A nanobody against a Hymenobacter IS630 family transposase

The nanobody covered a largely helical patch on an IS630 family transposase from Hymenobacter, where nonpolar side chains lay beside histidines and charged residues. All structures and outcomes described here came from modelling, so they are plausible predictions that no experiment has checked.

Target sequence: MEQVLDLYEQPYDADYPVVCLDESPKQLLDYEHFVTSTGQRCRDSAYVRRGVVELFVATEPLRGWRCLSVETDHKAATWVHFVARQLDTTYRAAKKVRWVMDNLSTHKLSFFYAHFPPAVAQAYVQRMEIVYTPAHGSWLNMAEIEFSVLSRQVLDQPFTTTEQVRRVVAQWQDRQNARPKPRNWQFKTADARIKLVKLYPTI

Starting nanobody, numbered sequentially along the chain: QWQLVESGGGLVQAGGSLRLSCTASGFDLSSFHMGWYRQTAGNEREWVAFITVYGRTFYADSVKGRFTISRDNAKNTVYLQMNSLKPEDTAVYYCAAKDRNYGKTSWGQGTPVTVSS

A model of the two together, with the target as the first chain:
Amino acid sequence: MEQVLDLYEQPYDADYPVVCLDESPKQLLDYEHFVTSTGQRCRDSAYVRRGVVELFVATEPLRGWRCLSVETDHKAATWVHFVARQLDTTYRAAKKVRWVMDNLSTHKLSFFYAHFPPAVAQAYVQRMEIVYTPAHGSWLNMAEIEFSVLSRQVLDQPFTTTEQVRRVVAQWQDRQNARPKPRNWQFKTADARIKLVKLYPTI
Amino acid sequence: QWQLVESGGGLVQAGGSLRLSCTASGFDLSSFHMGWYRQTAGNEREWVAFITVYGRTFYADSVKGRFTISRDNAKNTVYLQMNSLKPEDTAVYYCAAKDRNYGKTSWGQGTPVTVSS
Repeated sequence: MEQVLDLYEQPYDADYPVVCLDESPKQLLDYEHFVTSTGQRCRDSAYVRRGVVELFVATEPLRGWRCLSVETDHKAATWVHFVARQLDTTYRAAKKVRWVMDNLSTHKLSFFYAHFPPAVAQAYVQRMEIVYTPAHGSWLNMAEIEFSVLSRQVLDQPFTTTEQVRRVVAQWQDRQNARPKPRNWQFKTADARIKLVKLYPTI
Repeated sequence: QWQLVESGGGLVQAGGSLRLSCTASGFDLSSFHMGWYRQTAGNEREWVAFITVYGRTFYADSVKGRFTISRDNAKNTVYLQMNSLKPEDTAVYYCAAKDRNYGKTSWGQGTPVTVSS
């Protein structure tokens, strides 16, 4: 917990960005249709599930920046290649990226060695470190705020295809990045600990 | 079927140049990380160069500054430009496609390169 709060209190530094990563599923839906005896096309009141997409986000709260990707799964390979993409594009010039994410089994730097030649994997891993959120501290990951806003503004409606979701997510991302709003961490480290004990008692 | 076919190998004098090509059929290279490897008789394959789907390039120390990997997604082809060739570069060169989602590596048949002194 303290490590995450300490990262958020540091000043913005483009050479050492603090980047929050998270994944969130979105269910694809469609409605069944039928034709009446008069030929009219009607929508069934029930929906039909058309699969699940996985939303990946990388966000810099201190910069007010985000990058989203709509993927078909959340396997270790997908996570590795999402992170590598960020390092090859947005963070190509950064000296070291400091990641904030949960401690999922897929969130291990060692998986880079399974998906790249050893020297290439080492080049990525040397430019990164991960600071994991605690087991009851998912709210410490500011990527959760990004997903909440995205859901409320855009995704709180049915979508049938992955491409529909990709289109609306890309448009939302472009709008937000055109007017970046850096987030100040709202709690001092001491105040956050007091509030956390009250809200999320130790199990 | 998915296939990778290398071409452009041959005999060249030390200090010379060759351009290897690797063309894919049955799948779209734009979704793959691509690499070049080489192998001499009795040895394991040695990694030479790598290019990501995002265009970032990596090289083994033994070839850095002399070899250049590039890709042309419109031609479904990856290249290895080999300059200032040395006798030590003599090997069979293999193209490899790494699926970014599934971890599977597909290999070409290899193209021999001989660098004479």

At the start, the binder's framework residue W47 and CDR2 residues F50 and F58 covered the target's F116, P117, A119, V120, A123 and Y124. Also in CDR2, T52, Y54 and R56 gathered around target D88. H33 in CDR1 and R100 in CDR3 met target H81, while K98 in CDR3 reached target A114 and H115. Each candidate carried substitutions in the nanobody and was compared with the baseline, the best design up to that point.

The first candidate, R56F/F58I/N101F, was predicted to destabilize the complex severely. It removed the salt bridge from R56 to target D88, took the F58 ring away from target V120, A123 and Y124, and put a phenyl group where CDR3 had grazed target A77 and T78. No reliable binding geometry emerged, and the damage could not be assigned to any one substitution.

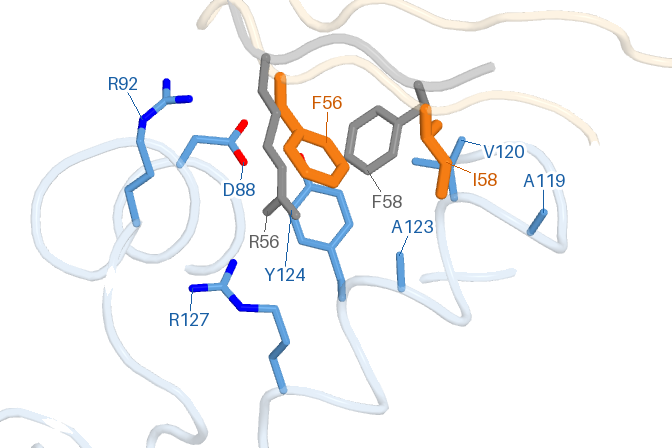
R56F and F58I near target D88, V120 and Y124, with old side chains gray, new ones orange and target residues blue. Dashes in these pictures mark polar contacts in a single prediction; the text counts only contacts that most of the models share.

With R56S alone, computed binding went up. Arginine had paired with target D88 but also sat close to the positive charge of target R127. Serine held D88 through a hydrogen bond instead, probably keeping a polar partner for the carboxylate while relieving the repulsion. This became the baseline.

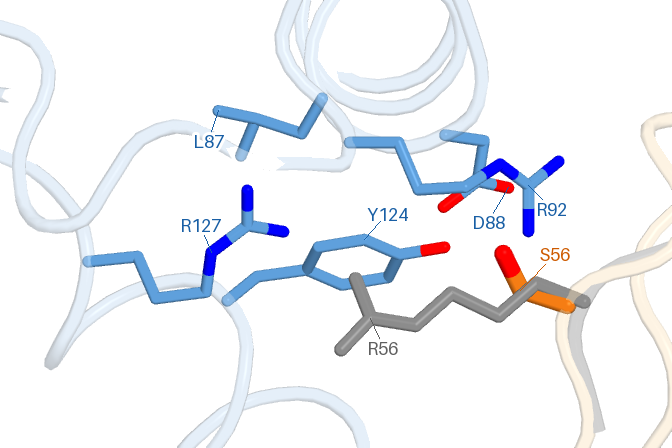
R56S beside target D88, R92 and R127.

F50R/S56R/R100N underperformed badly in silico. Besides undoing the serine, it put a charge where F50 had lain against target F116, P117 and V120, and shortened the side chain resting on target H81. Burying that charge was plausibly costly, but the binder could not be placed with confidence, leaving the cause uncertain.

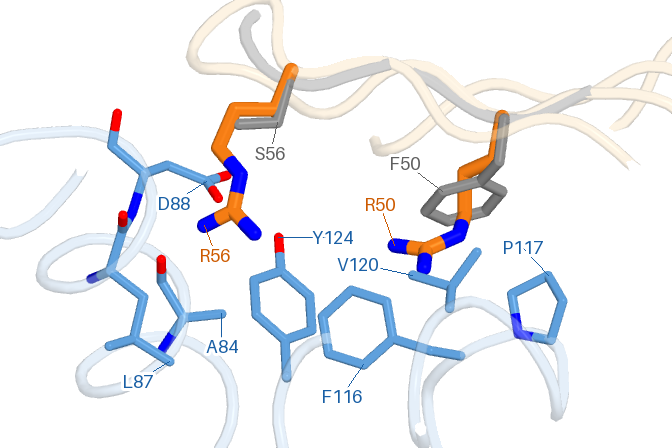
F50R and S56R laid onto the earlier pose, with target D88, F116, P117 and V120.

K98R left predicted affinity about where it was. Lysine had leaned on target H115, and arginine did the same while adding hydrogen bonds to the target backbone at A114 and H115. Such bonds compete with water, which may explain why they brought no clear gain. The baseline kept lysine.

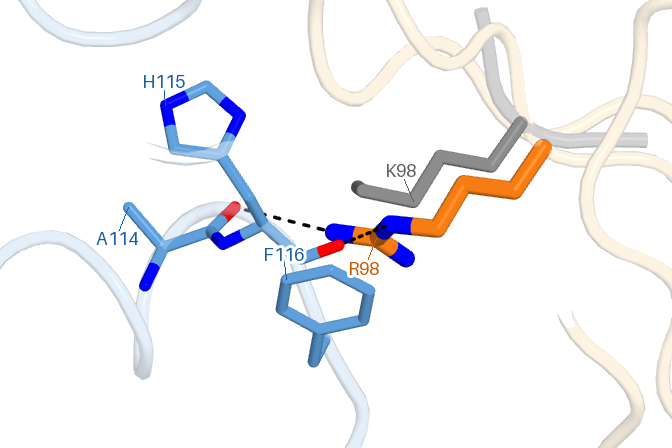
K98R beside target A114, H115 and F116.

For F50Y, the predicted effect was neutral. Either ring covered target F116, P117 and V120, and the added hydroxyl found no hydrogen-bonding partner on the target. F50 stayed.

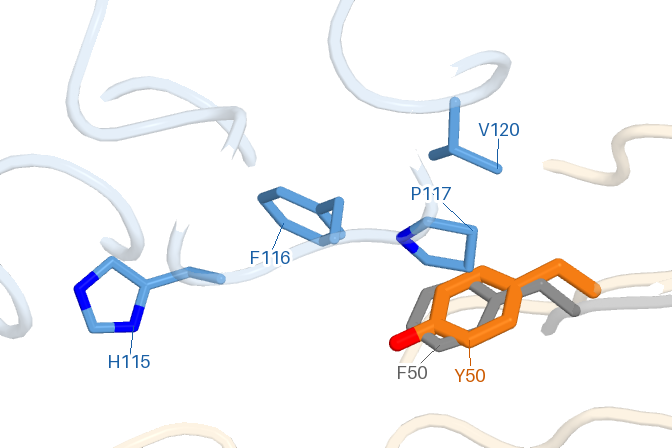
F50Y against target F116, P117 and V120.

Computed binding hardly moved with R100K. Lysine lost arginine's packing against target H81 but preserved the hydrogen bond to it, which came from the binder's backbone. The substitution was not kept.

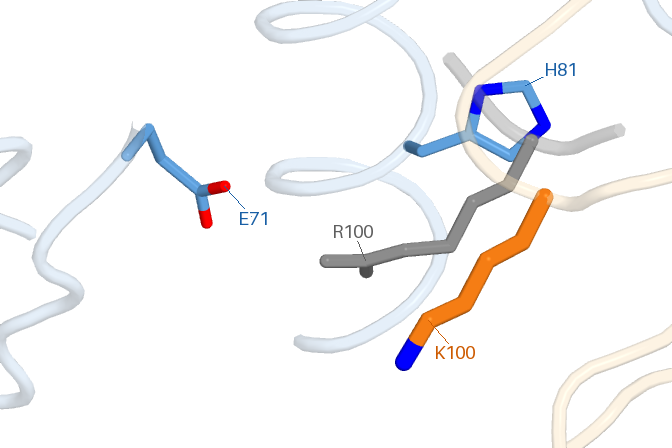
R100K with target E71 and H81.

R100Y performed on a par with the baseline in silico. Tyrosine kept both the backbone bond and the packing at target H81, and removed a positive charge near target R85. Together with the lysine result, this suggested that the main chain mattered more here than the side chain. R100 remained.

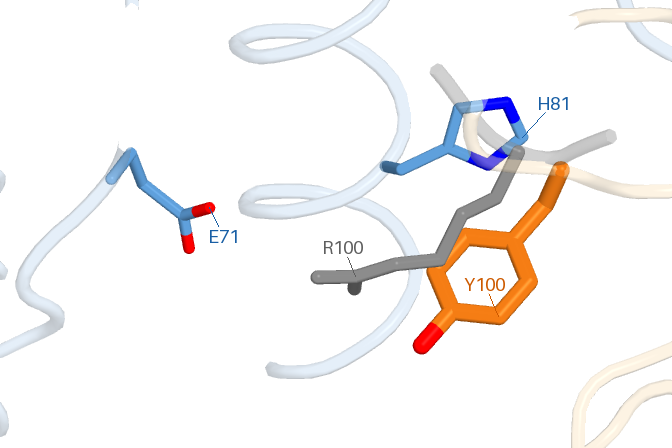
R100Y with target E71 and H81.

H33W decreased predicted affinity. The indole spread across target H81, A84, F116 and Y124, but the histidine's hydrogen bond to H81 disappeared. Elsewhere, binder Y54 gained contact with target T89 and binder Y102 with target H81 and H115, while binder K98 came away from H115. The extra packing apparently did not repay the lost bond and the rearrangement, and H33 was retained.

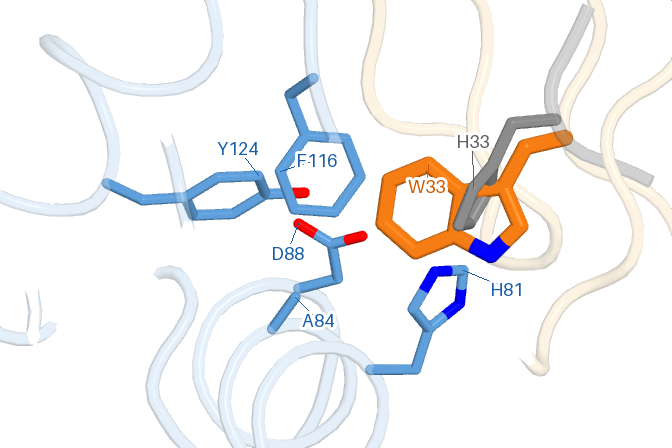
H33W among target H81, A84, F116 and Y124.

The predicted effect of S56I was strongly negative. Isoleucine touched target D88 and R92 but could not replace serine's hydrogen bond to D88. Pressing a branched hydrocarbon against charged groups probably stripped away water without compensation. Serine stayed.

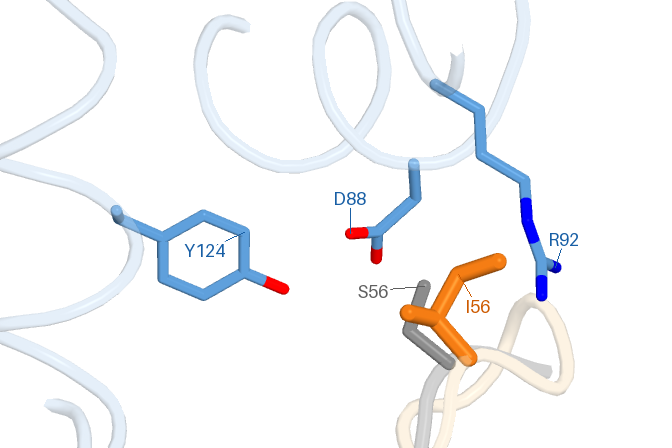
S56I beside target D88, R92 and Y124.

Y102T outperformed the baseline in silico and was carried forward alongside R56S. Neither tyrosine nor threonine made a persistent target contact at this CDR3 position, so the contacts did not explain the gain. An effect on the loop's conformation was one possibility.

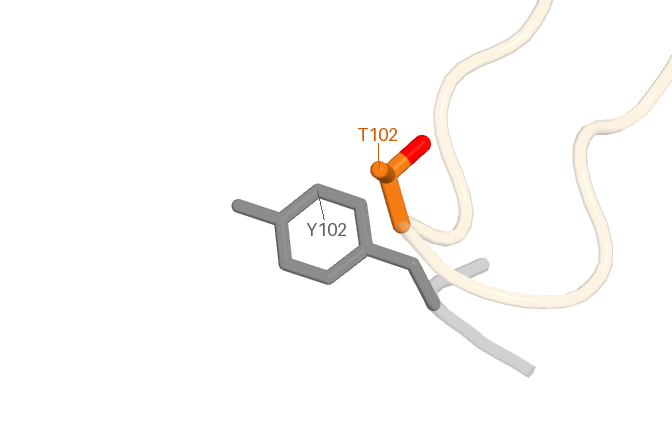
Y102T, with no target residue close enough to be drawn.

Y54G/S56K/R100Y made little difference to computed binding, although the binder shifted. Positions 54 and 56 let go of the target, and Y100 took over the packing on target R85 and D88, hydrogen bonding to the R85 backbone. Binder K98 gained a hydrogen bond to target H81 as binder H33 lost its own, and the nonpolar contacts were reshuffled. This looked like an alternative arrangement of similar quality, and it was not adopted.

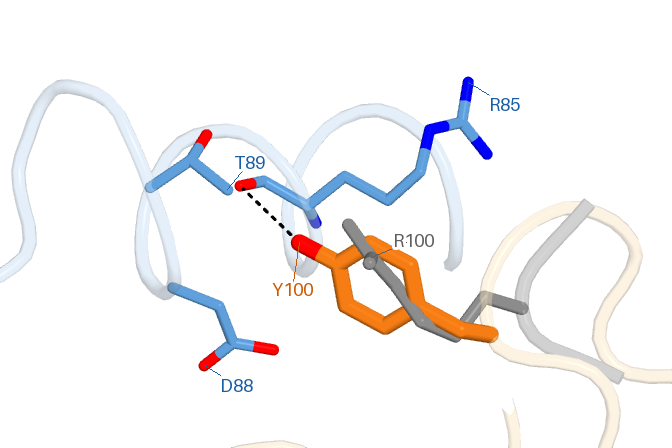
R100Y near target R85, D88 and T89, with the old binder laid onto the new pose.

With Y54L, predicted affinity fell sharply. Tyrosine had lain across target R85 and D88, whereas leucine reached only R85, and binder T52 also lost its hydrogen bond to D88. The ring seemed to support this polar cluster, so its removal in the preceding candidate may have been tolerated because Y100 covered the same target residues. Y54 was kept.

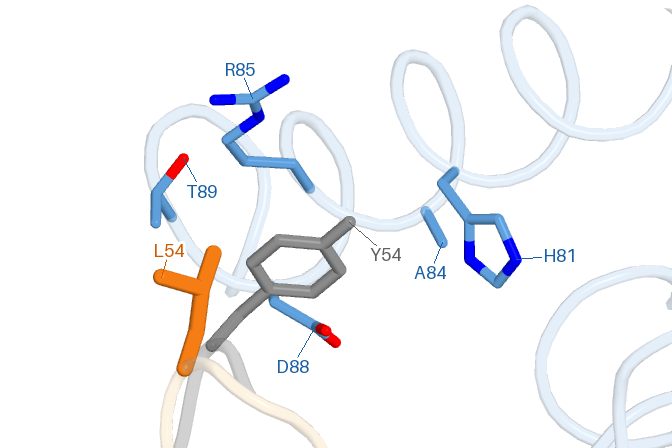
Y54L near target A84, R85, D88 and T89.

S31T/K98R/N101R was predicted to stabilize the complex and became the baseline. Position 31 in CDR1 had no lasting target contact before or after, R98 rested on target H115 as lysine had, and R101 newly brushed target A77. These small changes did not readily account for the gain. K98R had been neutral in an earlier background, and no single substitution could be credited.

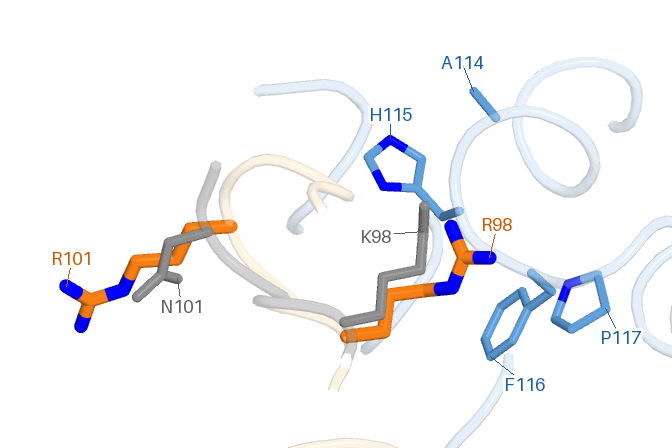
K98R and N101R, shown with target A114, H115, F116 and P117.

Computed binding went down with R101F. Arginine had only skimmed target A77, and phenylalanine made similarly glancing contact with target A77 and H115. A polar side chain may have suited this edge of the interface better than a ring with little to bury itself against. R101 stayed.

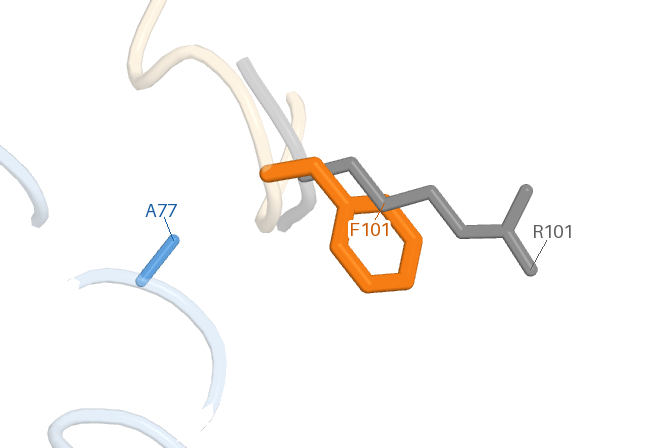
R101F near target A77.

S56Q/F58Y/G103T roughly matched the baseline in silico. Glutamine touched target D88 without serine's hydrogen bond, while Y58 supplied a bond to D88 and still covered target V120, A123 and Y124. In CDR3, T103 gained contact with target A114 as R98 lost target H115. Gains and losses may have cancelled, and the baseline stood.

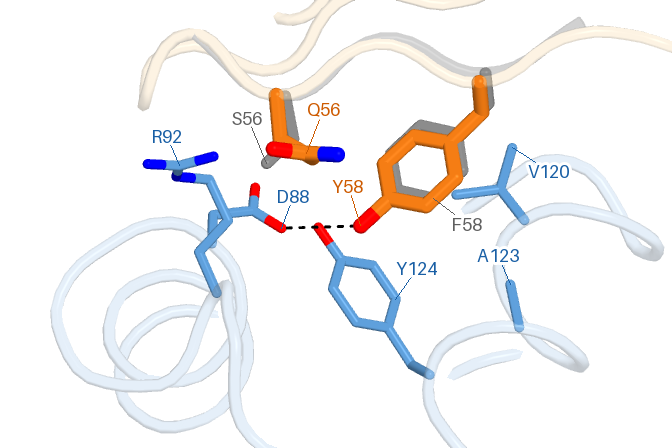
S56Q and F58Y with target D88, V120, A123 and Y124.

The best design overall was therefore S31T/R56S/K98R/N101R/Y102T, which far outperformed the starting nanobody in silico and had a confidently modelled interface.

Final sequence: QWQLVESGGGLVQAGGSLRLSCTASGFDLSTFHMGWYRQTAGNEREWVAFITVYGSTFYADSVKGRFTISRDNAKNTVYLQMNSLKPEDTAVYYCAARDRRTGKTSWGQGTPVTVSS

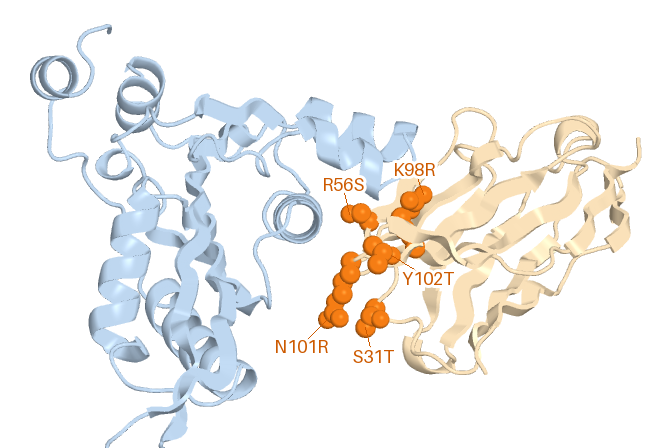
The whole final complex, with the target pale blue, the binder pale orange and side chains that differ from the start as orange spheres.

Taken together, the predictions favored aromatic side chains at binder positions 47, 50 and 58 over the target's nonpolar surface from F116 to Y124, with phenylalanine or tyrosine serving equally at 50. Around target D88, they favored the small hydroxyl donors T52 and S56, backed by the Y54 ring. Target H81 was held by binder H33 and the backbone of position 100, where arginine, lysine and tyrosine all served, while lysine or arginine at 98 covered target H115. At the fringe of CDR3, they preferred arginine to phenylalanine at 101 and threonine to tyrosine at 102. They argued against tryptophan at 33, leucine at 54, isoleucine or arginine at 56 and, less certainly because these came only in combinations, a charge at 50 or loss of the ring at 58.